# Side-chain swaps in a minibinder for cytidylate kinase

The starting design is a 64-residue minibinder modelled against cytidylate kinase from Methanosarcinales.

Target sequence: MKITISGPPGSGKSTLSKLLSARFGLEIVSMGDIFRKLANDNCMSLDEFGMLAKCNDEIDRKLDETQKKIGMEKDNIILEGRLSGFLVDADLKVWLKAPLEIRTERIAKRENKPVSSVIKETSEREECERVRYLNYYNIDIRDLSLYDIVIDSSRLSPEEICEMVGKAVECLK

Starting binder: QTPVELVREYQASEDGPRAGLTMVNPERSLRRVAAAFKVLLRVRPSPALRRLVERLEREARAAQ

Here is the predicted structure of the unmutated complex.
């Protein structure tokens, strides 16, 4: 069984992944874990590899290929990441969304930063990601038609979302 | 009227987006769609959503 949990930063992906993992006994594979493994495989610190990735689209491609390989080779996993649903064949594909204002408030609280600073940084980052993915992969990340379920996490609690997605997981054949 | 059309009509109404379930893809699995909307009915009850869930569950059973 493979599930993808996708969506922008601050949408609640990690919280949902943890709840579903606990409920169904599924391993979480996160983009953070894949990135850390790639940095280690290249004998770089996380900071060094992050700087290299900013300047080198080849690292993004390597991240994508590693995620696709893990998705093909592992079973009973949750793949957590913004592009996981676009890149990996899965039994259930979930997208979490939330308004930019809500997501930036969550990020600002978590990182102990002014909301105005987070809004600007997040908006710029998300636009750069959209343009890069369109140019590189011909993927319009605003087209969510391939996802099974799209949920607004600003309107439902994490527990309500987990129950809804959990019932859909129970219907997998 | 098809299960896909019913879901689209609900999602285009005020009730779908306001409740927070903005899309469920009925073409991949009608059973999953019905299950998701059934939970939504419990947490955000409405007569329109109740009628949708009842119709989807009937259609899902008929398709088995």
């Amino acid at each position: 069984m493979k599930i993808t949990i996708s969506g922008p930063p601050g949408s609640g992906k990690s919280t949902l992944s943890k709840l579903l993992s606990a409920r169904f006994g599924l391993e979480i594979v996160s983009m953070g874990d894949i990135f850390r493994k790639l940095a280690n495989d290249n004998c770089m610190s996380l900071d060094e590899f992050g700087m290299l990735a900013k300047c080198n689209d080849e690292i993004d491609r390597k991240l994508d290929e590693t995620q696709k390989k893990i998705g093909m080779e592992k079973d009973n996993i949750i793949l957590e990441g913004r592009l996981s649903g676009f890149l990996v064949d899965a039994d259930l594909k979930v997208w979490l969304k939330a308004p930019l204002e809500i997501r930036t408030e969550r990020i600002a609280k978590r990182e102990n930063k002014p909301v105005s600073s987070v809004i600007k940084e997040t908006s710029e980052r998300e636009e750069c990601e959209r343009v890069r993915y369109l140019n590189y992969y011909n993927i319009d990340i605003r087209d969510l038609s391939l996802y099974d379920i799209v949920i607004d996490s600003s309107r439902l609690s994490p527990e309500e979302i987990c129950e809804m997605v959990g019932k859909a997981v129970e219907c997998l054949k | 009227q098809t299960p896909v059309e019913l879901v689209r009509e609900y999602q285009a109404s005020e009730d779908g987006p306001r409740a927070g379930l903005t899309m469920v893809n009925p073409e991949r699995s009608l059973r999953r769609v019905a299950a998701a909307f059934k939970v939504l009915l419990r947490v955000r009850p409405s007569p329109a959503l109740r009628r949708l869930v009842e119709r989807l569950e009937r259609e899902a059973r008929a398709a088995q």

Binder residues G20 to N25 run along a target strand and its flanking loops, making backbone hydrogen bonds with D148, V150 and D152. A binder helix, including R31 to V43, lies against the target helix spanning E160 to L172. Residues numbered above 64 always belong to the target.

All structures and binding effects here are predictions, as none of these binders has been made or tested. Each variant is built on the best design so far, the incumbent, and compared with it.

## 1. R32→K

Binder R32 hydrogen-bonds to the backbone of target D91 and rests against A168, C171 and L172. What happens with lysine in its place?

Result: Predicted binding is essentially unchanged, and the starting design stays. K32 keeps the D91 bond, trades C171 for L92 and forms a salt bridge with D148. One long, positive side chain apparently stands in for another.

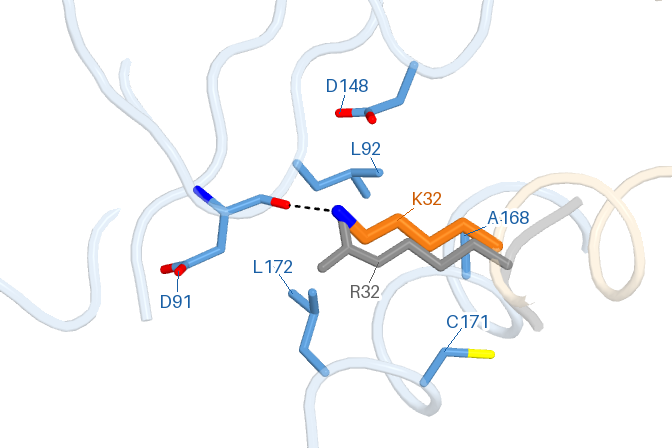
R32→K is shown with target D91, L92, D148 and A168, the old side chain gray, the new one orange and target residues blue. The close-ups each come from a single predicted structure, whose polar contacts are dashed; the description keeps to bonds found in a majority of the models.

## 2. R31→M/R32→F/L40→F

Binder R31 touches target C171, R32 reaches from D91 to L172, and L40 meets M164. How do methionine and two aromatic rings fare here?

Result: The swaps are expected to make little difference and are not kept. M31 still touches C171, F32 loses the D91 bond but lies among L92, D148, I149, A168 and C171, and F40 adds L156. Nonpolar packing may offset the lost hydrogen bond.

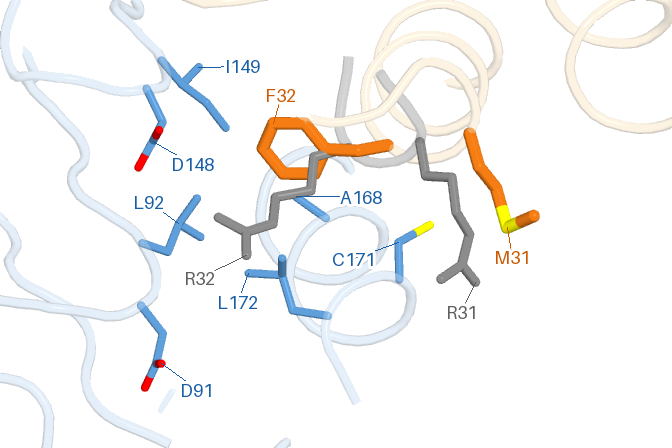
R32→F and R31→M appear with target L92, I149, A168 and C171.

## 3. G20→L

Binder G20 shares a backbone hydrogen bond with target D152. What does adding a side chain to this loop position do?

Result: Predicted binding is sharply reduced, and the binder has no reliable placement on the target. The loop may need glycine's small size or its unusual range of backbone angles.

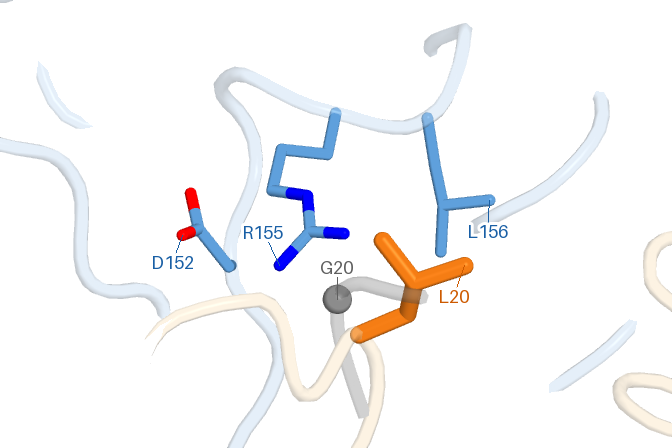
G20→L is drawn beside target D152, R155 and L156.

## 4. L21→W/M23→I/V24→S

On the binder strand, L21 contacts target M164, and M23 contacts S145, Y147 and V150. Just beyond, V24 grazes D148 and I149. What follows from changing all three?

Result: This set is expected to hurt badly, and no dependable bound arrangement emerges. Tryptophan's bulk, isoleucine's branching or serine's polarity could each disturb the strand pairing.

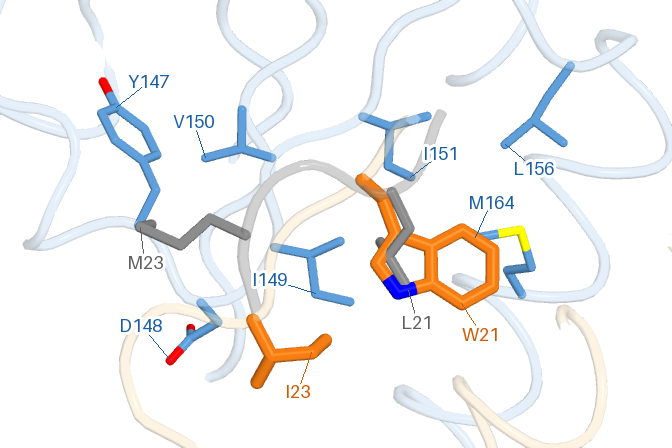
M23→I and L21→W are shown near target I149, V150, I151 and M164.

## 5. G20→Y/L40→I/V43→M

Binder G20 bonds to target D152, while L40 and V43 lean on M164 and E160 respectively. How does changing the loop and helix together play out?

Result: Predicted binding falls steeply, leaving the binder's position uncertain. Losing glycine is a plausible cause given variant 3, though the helix swaps may contribute.

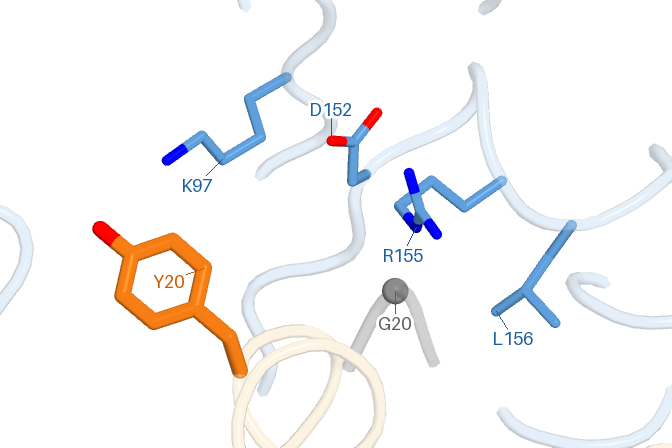
G20→Y is laid onto the earlier design's pose near target K97, D152, R155 and L156.

## 6. G20→Q/N25→R/R31→F

Binder G20 pairs with target D152, N25 bonds to the backbones of S145 and D148, and R31 touches C171. What do glutamine, arginine and phenylalanine bring?

Result: Modelled binding is much reduced, with no trustworthy complex to inspect. This again fits a need for glycine at position 20, without clearing the other swaps.

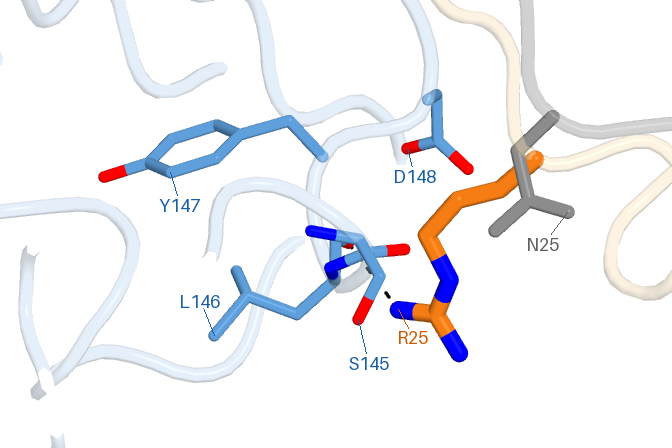
N25→R appears alongside target S145, L146, Y147 and D148.

## 7. V24→K/R28→M/L40→M

Binder V24 lightly brushes target D148 and I149, R28 forms a salt bridge with D148, and L40 contacts M164. What if the positive charge moves to position 24 and methionines fill the other sites?

Result: The combination is expected to hurt greatly, and how it would dock is unclear. Removing the arginine that pairs with D148 is one possible cause among several.

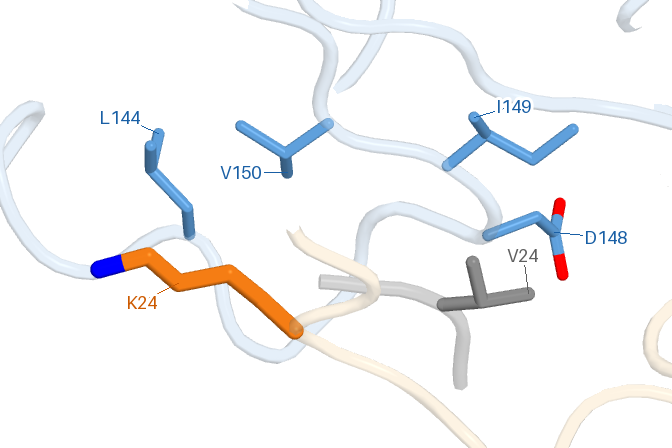
V24→K is superimposed on the earlier design's pose beside target L144, D148, I149 and V150.

## 8. K38→G

K38 sits in the binder helix and makes no lasting contact with the target. Does removing its side chain matter?

Result: Predicted binding is greatly improved, and this variant becomes the incumbent. G38 has no steady contact either, but the strand region adjusts. L21 gains target I151, M23 trades S145 and Y147 for I149, V24 settles against S145, and T22 gives up a hydrogen bond to V150 while keeping its backbone pairing. Glycine usually destabilizes helices, and some give here might let the binder seat differently, but the contacts do not establish the cause.

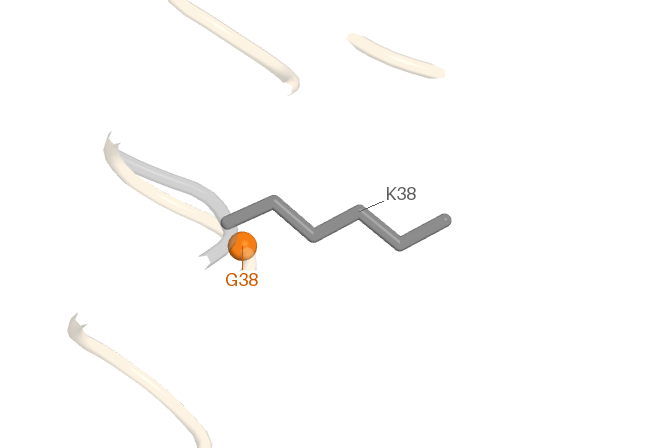
K38→G is shown with no target residue near enough to draw.

## 9. R18→W/R31→L/V39→I

With G38 carried forward, binder R18 skims target R155, R31 bonds to the C171 backbone, and V39 sits against E163, M164 and K167. How does a more hydrophobic trio do?

Result: Predicted binding drops far below the incumbent's, and the binder finds no clear seat. Crowding at position 39 or loss of the C171 bond could be responsible.

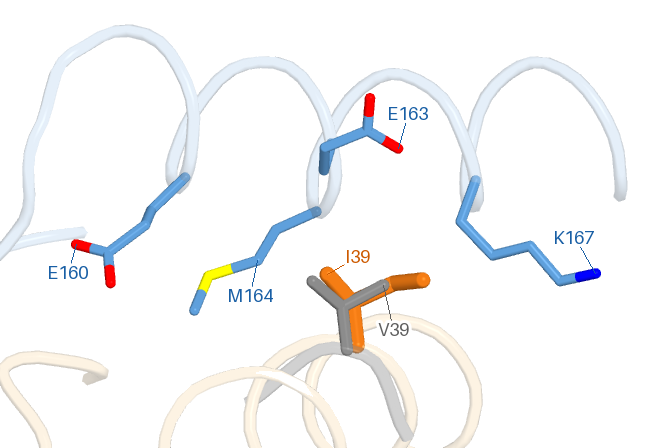
V39→I is drawn among target E160, E163, M164 and K167.

## 10. L21→Y/V24→E/R44→Y

Binder L21 touches target I151 and M164, and V24 now nestles among S145, Y147, D148 and V150. R44 bonds to the R155 backbone and pairs with E160. What is the effect of two tyrosines and a glutamate?

Result: They are expected to hurt severely, with no credible binding geometry. Adding an acid near D148 and removing a positive charge near E160 may both suit this acidic surface poorly.

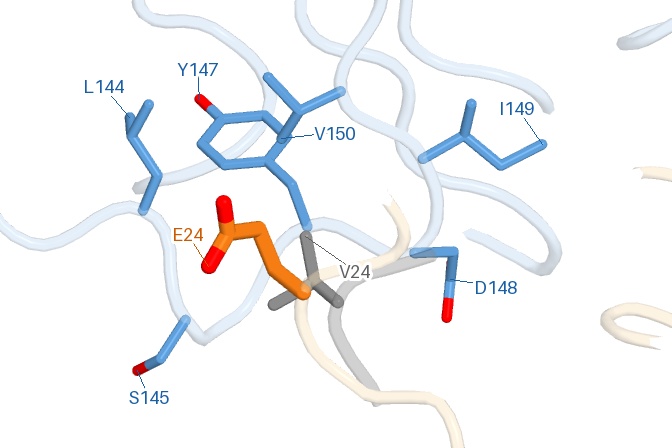
V24→E appears with target S145, Y147, D148 and V150.

## 11. R31→P/V43→R/R44→K

Binder R31 holds target C171, V43 rests on E160, and R44 links R155 and E160. What comes of a proline in the helix and rearranged charges at its end?

Result: A large reduction in binding is predicted. R43 forms salt bridges with E160 and E163, but P31 hardly reaches C171, and K44 only grazes R155 and L156. The strand also loses packing against I149 and I151. The new charge pairs apparently cannot make up for these losses, and proline may distort the helix.

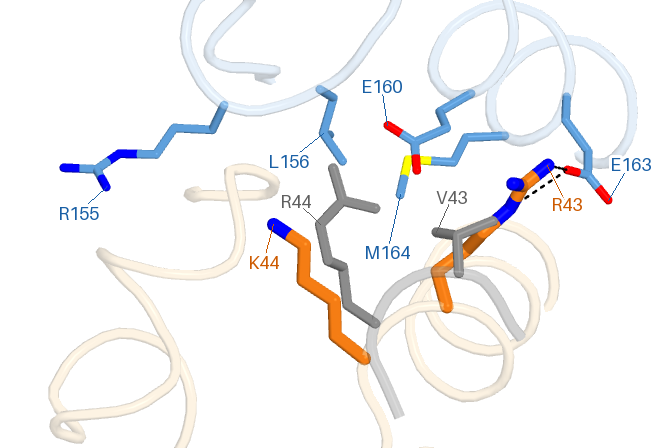
R44→K and V43→R are shown with target R155, L156, E160 and E163.

## 12. V24→S

Binder V24 fits against target S145, Y147, D148 and V150, with a backbone bond to D148. How does a small polar residue compare?

Result: Serine is expected to hurt considerably. It keeps the D148 bond and adds one to the Y147 backbone, but packs only against S145. Valine's nonpolar bulk seems to be worth more than the extra hydrogen bond.

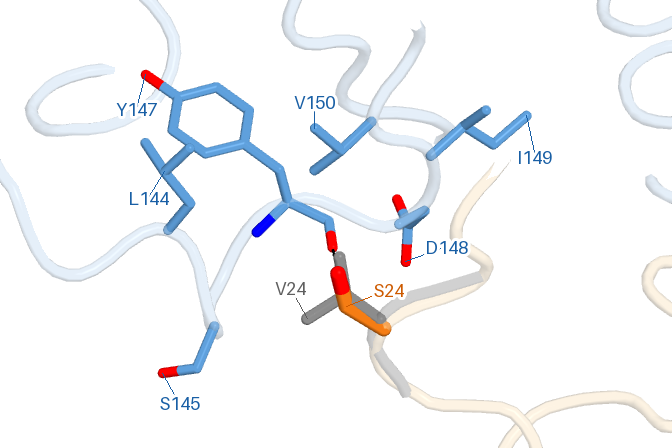
V24→S is drawn against target S145, Y147, D148 and V150.

## 13. L40→I

Binder L40 presses on target M164. Does it matter where its side chain branches?

Result: Predicted binding is heavily reduced, and the binder can no longer be placed with confidence. Isoleucine branches next to the backbone and may fit this helix site poorly. Shape seems a likelier problem than size, since the larger phenylalanine is tolerated within variant 2.

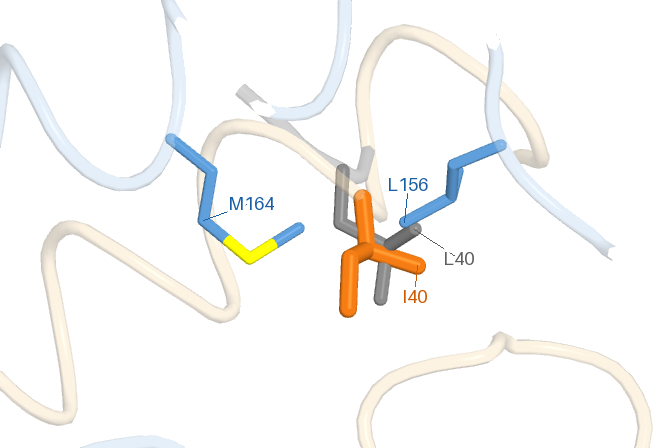
L40→I appears beside target L156 and M164.

## 14. N25→W/R32→M/A36→Y

Binder N25 bonds to the backbones of target S145 and Y147. R32 contacts L92, A168 and C171 and pairs with D148, while A36 scarcely reaches M164. What do two large rings and a methionine change?

Result: Together they are expected to hurt a great deal. W25 lies on D148, M32 on A168, C171 and L172, and Y36 on I149 and M164. However, the N25 bonds disappear, as do the backbone bonds from T22 to V150 and from V24 to D148. The rings may wedge the paired strands apart.

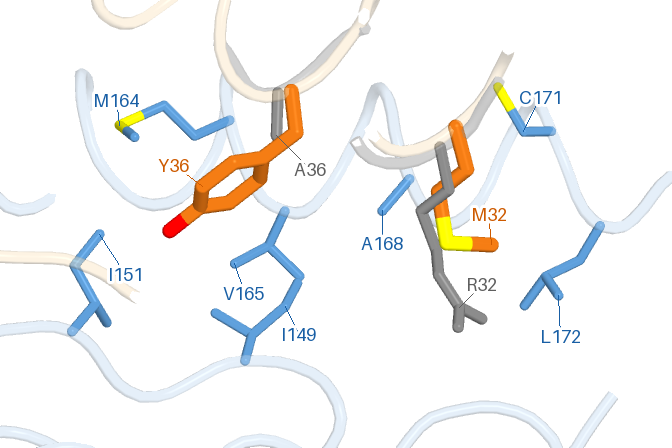
R32→M and A36→Y are shown with target I149, M164, A168, C171 and L172.

## 15. R44→F

Binder R44 hydrogen-bonds to the backbone of target R155 and forms a salt bridge with E160. How does an aromatic ring serve here?

Result: Predicted binding is far weaker. F44 touches L156 but can make neither polar interaction. Although R18 picks up a bond to R155, the strand loses its packing on I149 and I151. Arginine's long polar reach probably helps position this end of the binder.

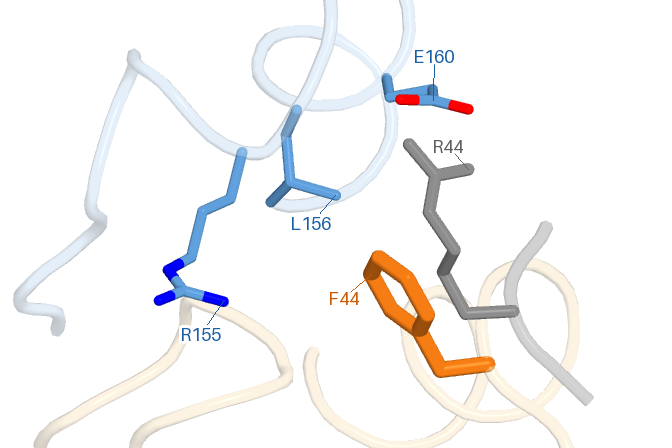
R44→F is drawn with target R155, L156 and E160.

## 16. T22→L/N25→L/R44→V

Binder T22 pairs with the backbone of target V150, N25 bonds to S145 and Y147, and R44 engages R155 and E160. What if all three become nonpolar?

Result: Expected binding is greatly reduced, and the bound orientation is unresolved. Losing side-chain hydrogen bonds at positions 25 and 44 is a reasonable explanation, though the swaps cannot be separated here.

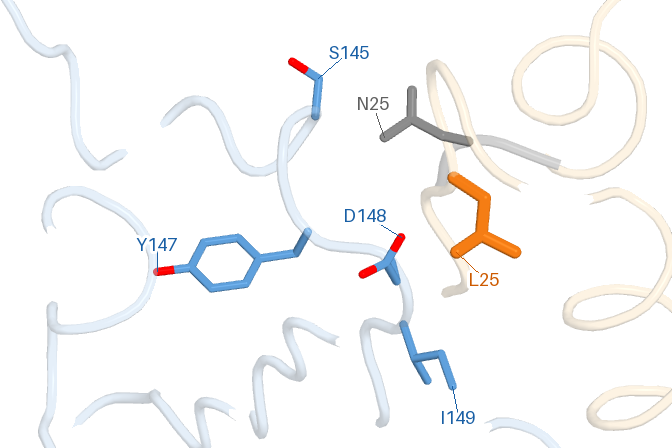
N25→L appears near target S145, Y147, D148 and I149.

## 17. N25→Q/R32→M/V33→N

Binder N25 bonds to target S145 and Y147, R32 touches L92, A168 and C171 while pairing with D148, and V33 has no persistent target contact. What do two amides and a methionine do?

Result: The set is expected to help, and it becomes the incumbent. Q25 bonds to the backbones of L146 and Y147, M32 fits among L92, A168, C171 and L172, and N33 stays off the interface. V24 gains I149 and R28 bonds to the D91 backbone, while L21 loses I151 and R44 loses its E160 salt bridge. Glutamine plausibly preserves the polar hold on the loop while methionine suits the nonpolar patch. No single swap can take the credit, especially as R32→M also appears in variant 14.

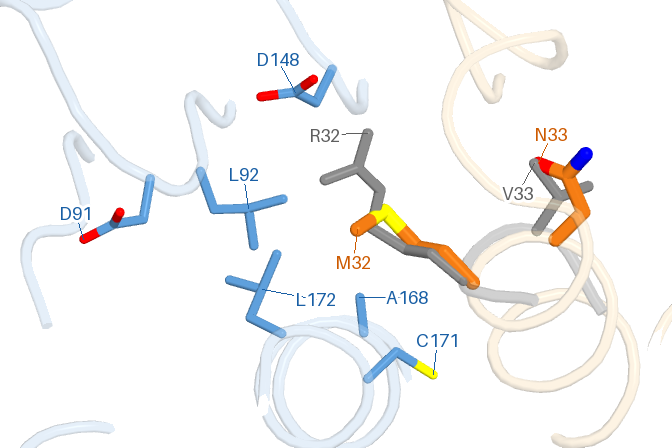
R32→M and V33→N are shown with target L92, A168, C171 and L172.

## 18. M23→F

In the new incumbent, binder M23 lies against target I149. How does phenylalanine fare on this strand?

Result: Predicted binding is strongly reduced, so M23 stays. F23 shifts to V150, touching it and pairing with its backbone, while V24 loses its packing on Y147, D148 and I149. The rigid ring may dislodge its neighbor, a cost that the restored salt bridge from R44 to E160 apparently does not cover.

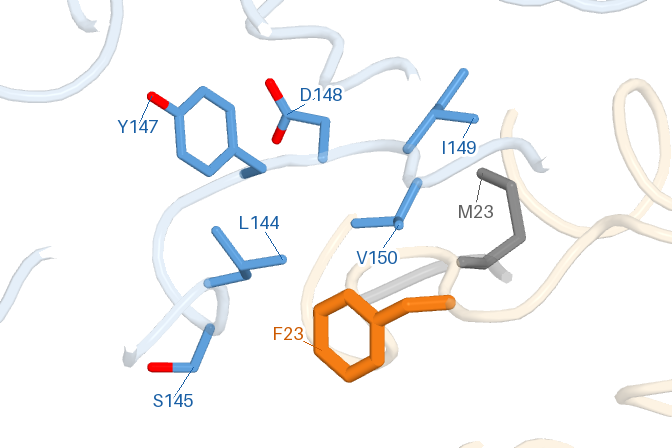
M23→F is drawn beside target Y147, D148, I149 and V150.

## What does this target want from a binder?

The best design overall is variant 17, carrying N25→Q/R32→M/V33→N/K38→G. Its predicted binding is much improved over the start, and its interface is modelled with confidence.

Final binder: QTPVELVREYQASEDGPRAGLTMVQPERSLRMNAAAFGVLLRVRPSPALRRLVERLEREARAAQ

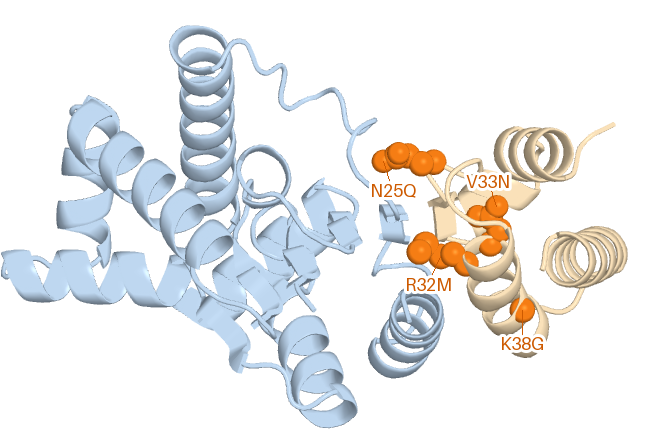
The whole final complex shows the target in pale blue and the binder in pale orange, with side chains that differ from the start as orange spheres.

The predictions favor a binder whose backbone pairs with target D148, V150 and D152. Along that segment they prefer glycine at 20, flexible methionine at 23 and compact, nonpolar valine at 24, each supported by a single swap. An amide at 25 that bonds to the target loop also looks suitable, though that evidence comes from combined swaps.

On the helix, they favor a side chain at 32 large enough to cover the patch around target L92 and A168, with positive charge optional. Binder V39 and L40 cover M164, and arginines line the edges: R28 at target D148, R31 at C171, R42 at E163 and R44 at the R155 backbone. Glycine at 38 gives the largest predicted gain despite making no steady target contact.

The predictions argue against a bulky side chain at 20, phenylalanine at 23 or 44, a polar residue at 24 and isoleucine at 40. They also disfavor extra salt bridges or aromatic contacts that come at the expense of the strand's pairing and packing.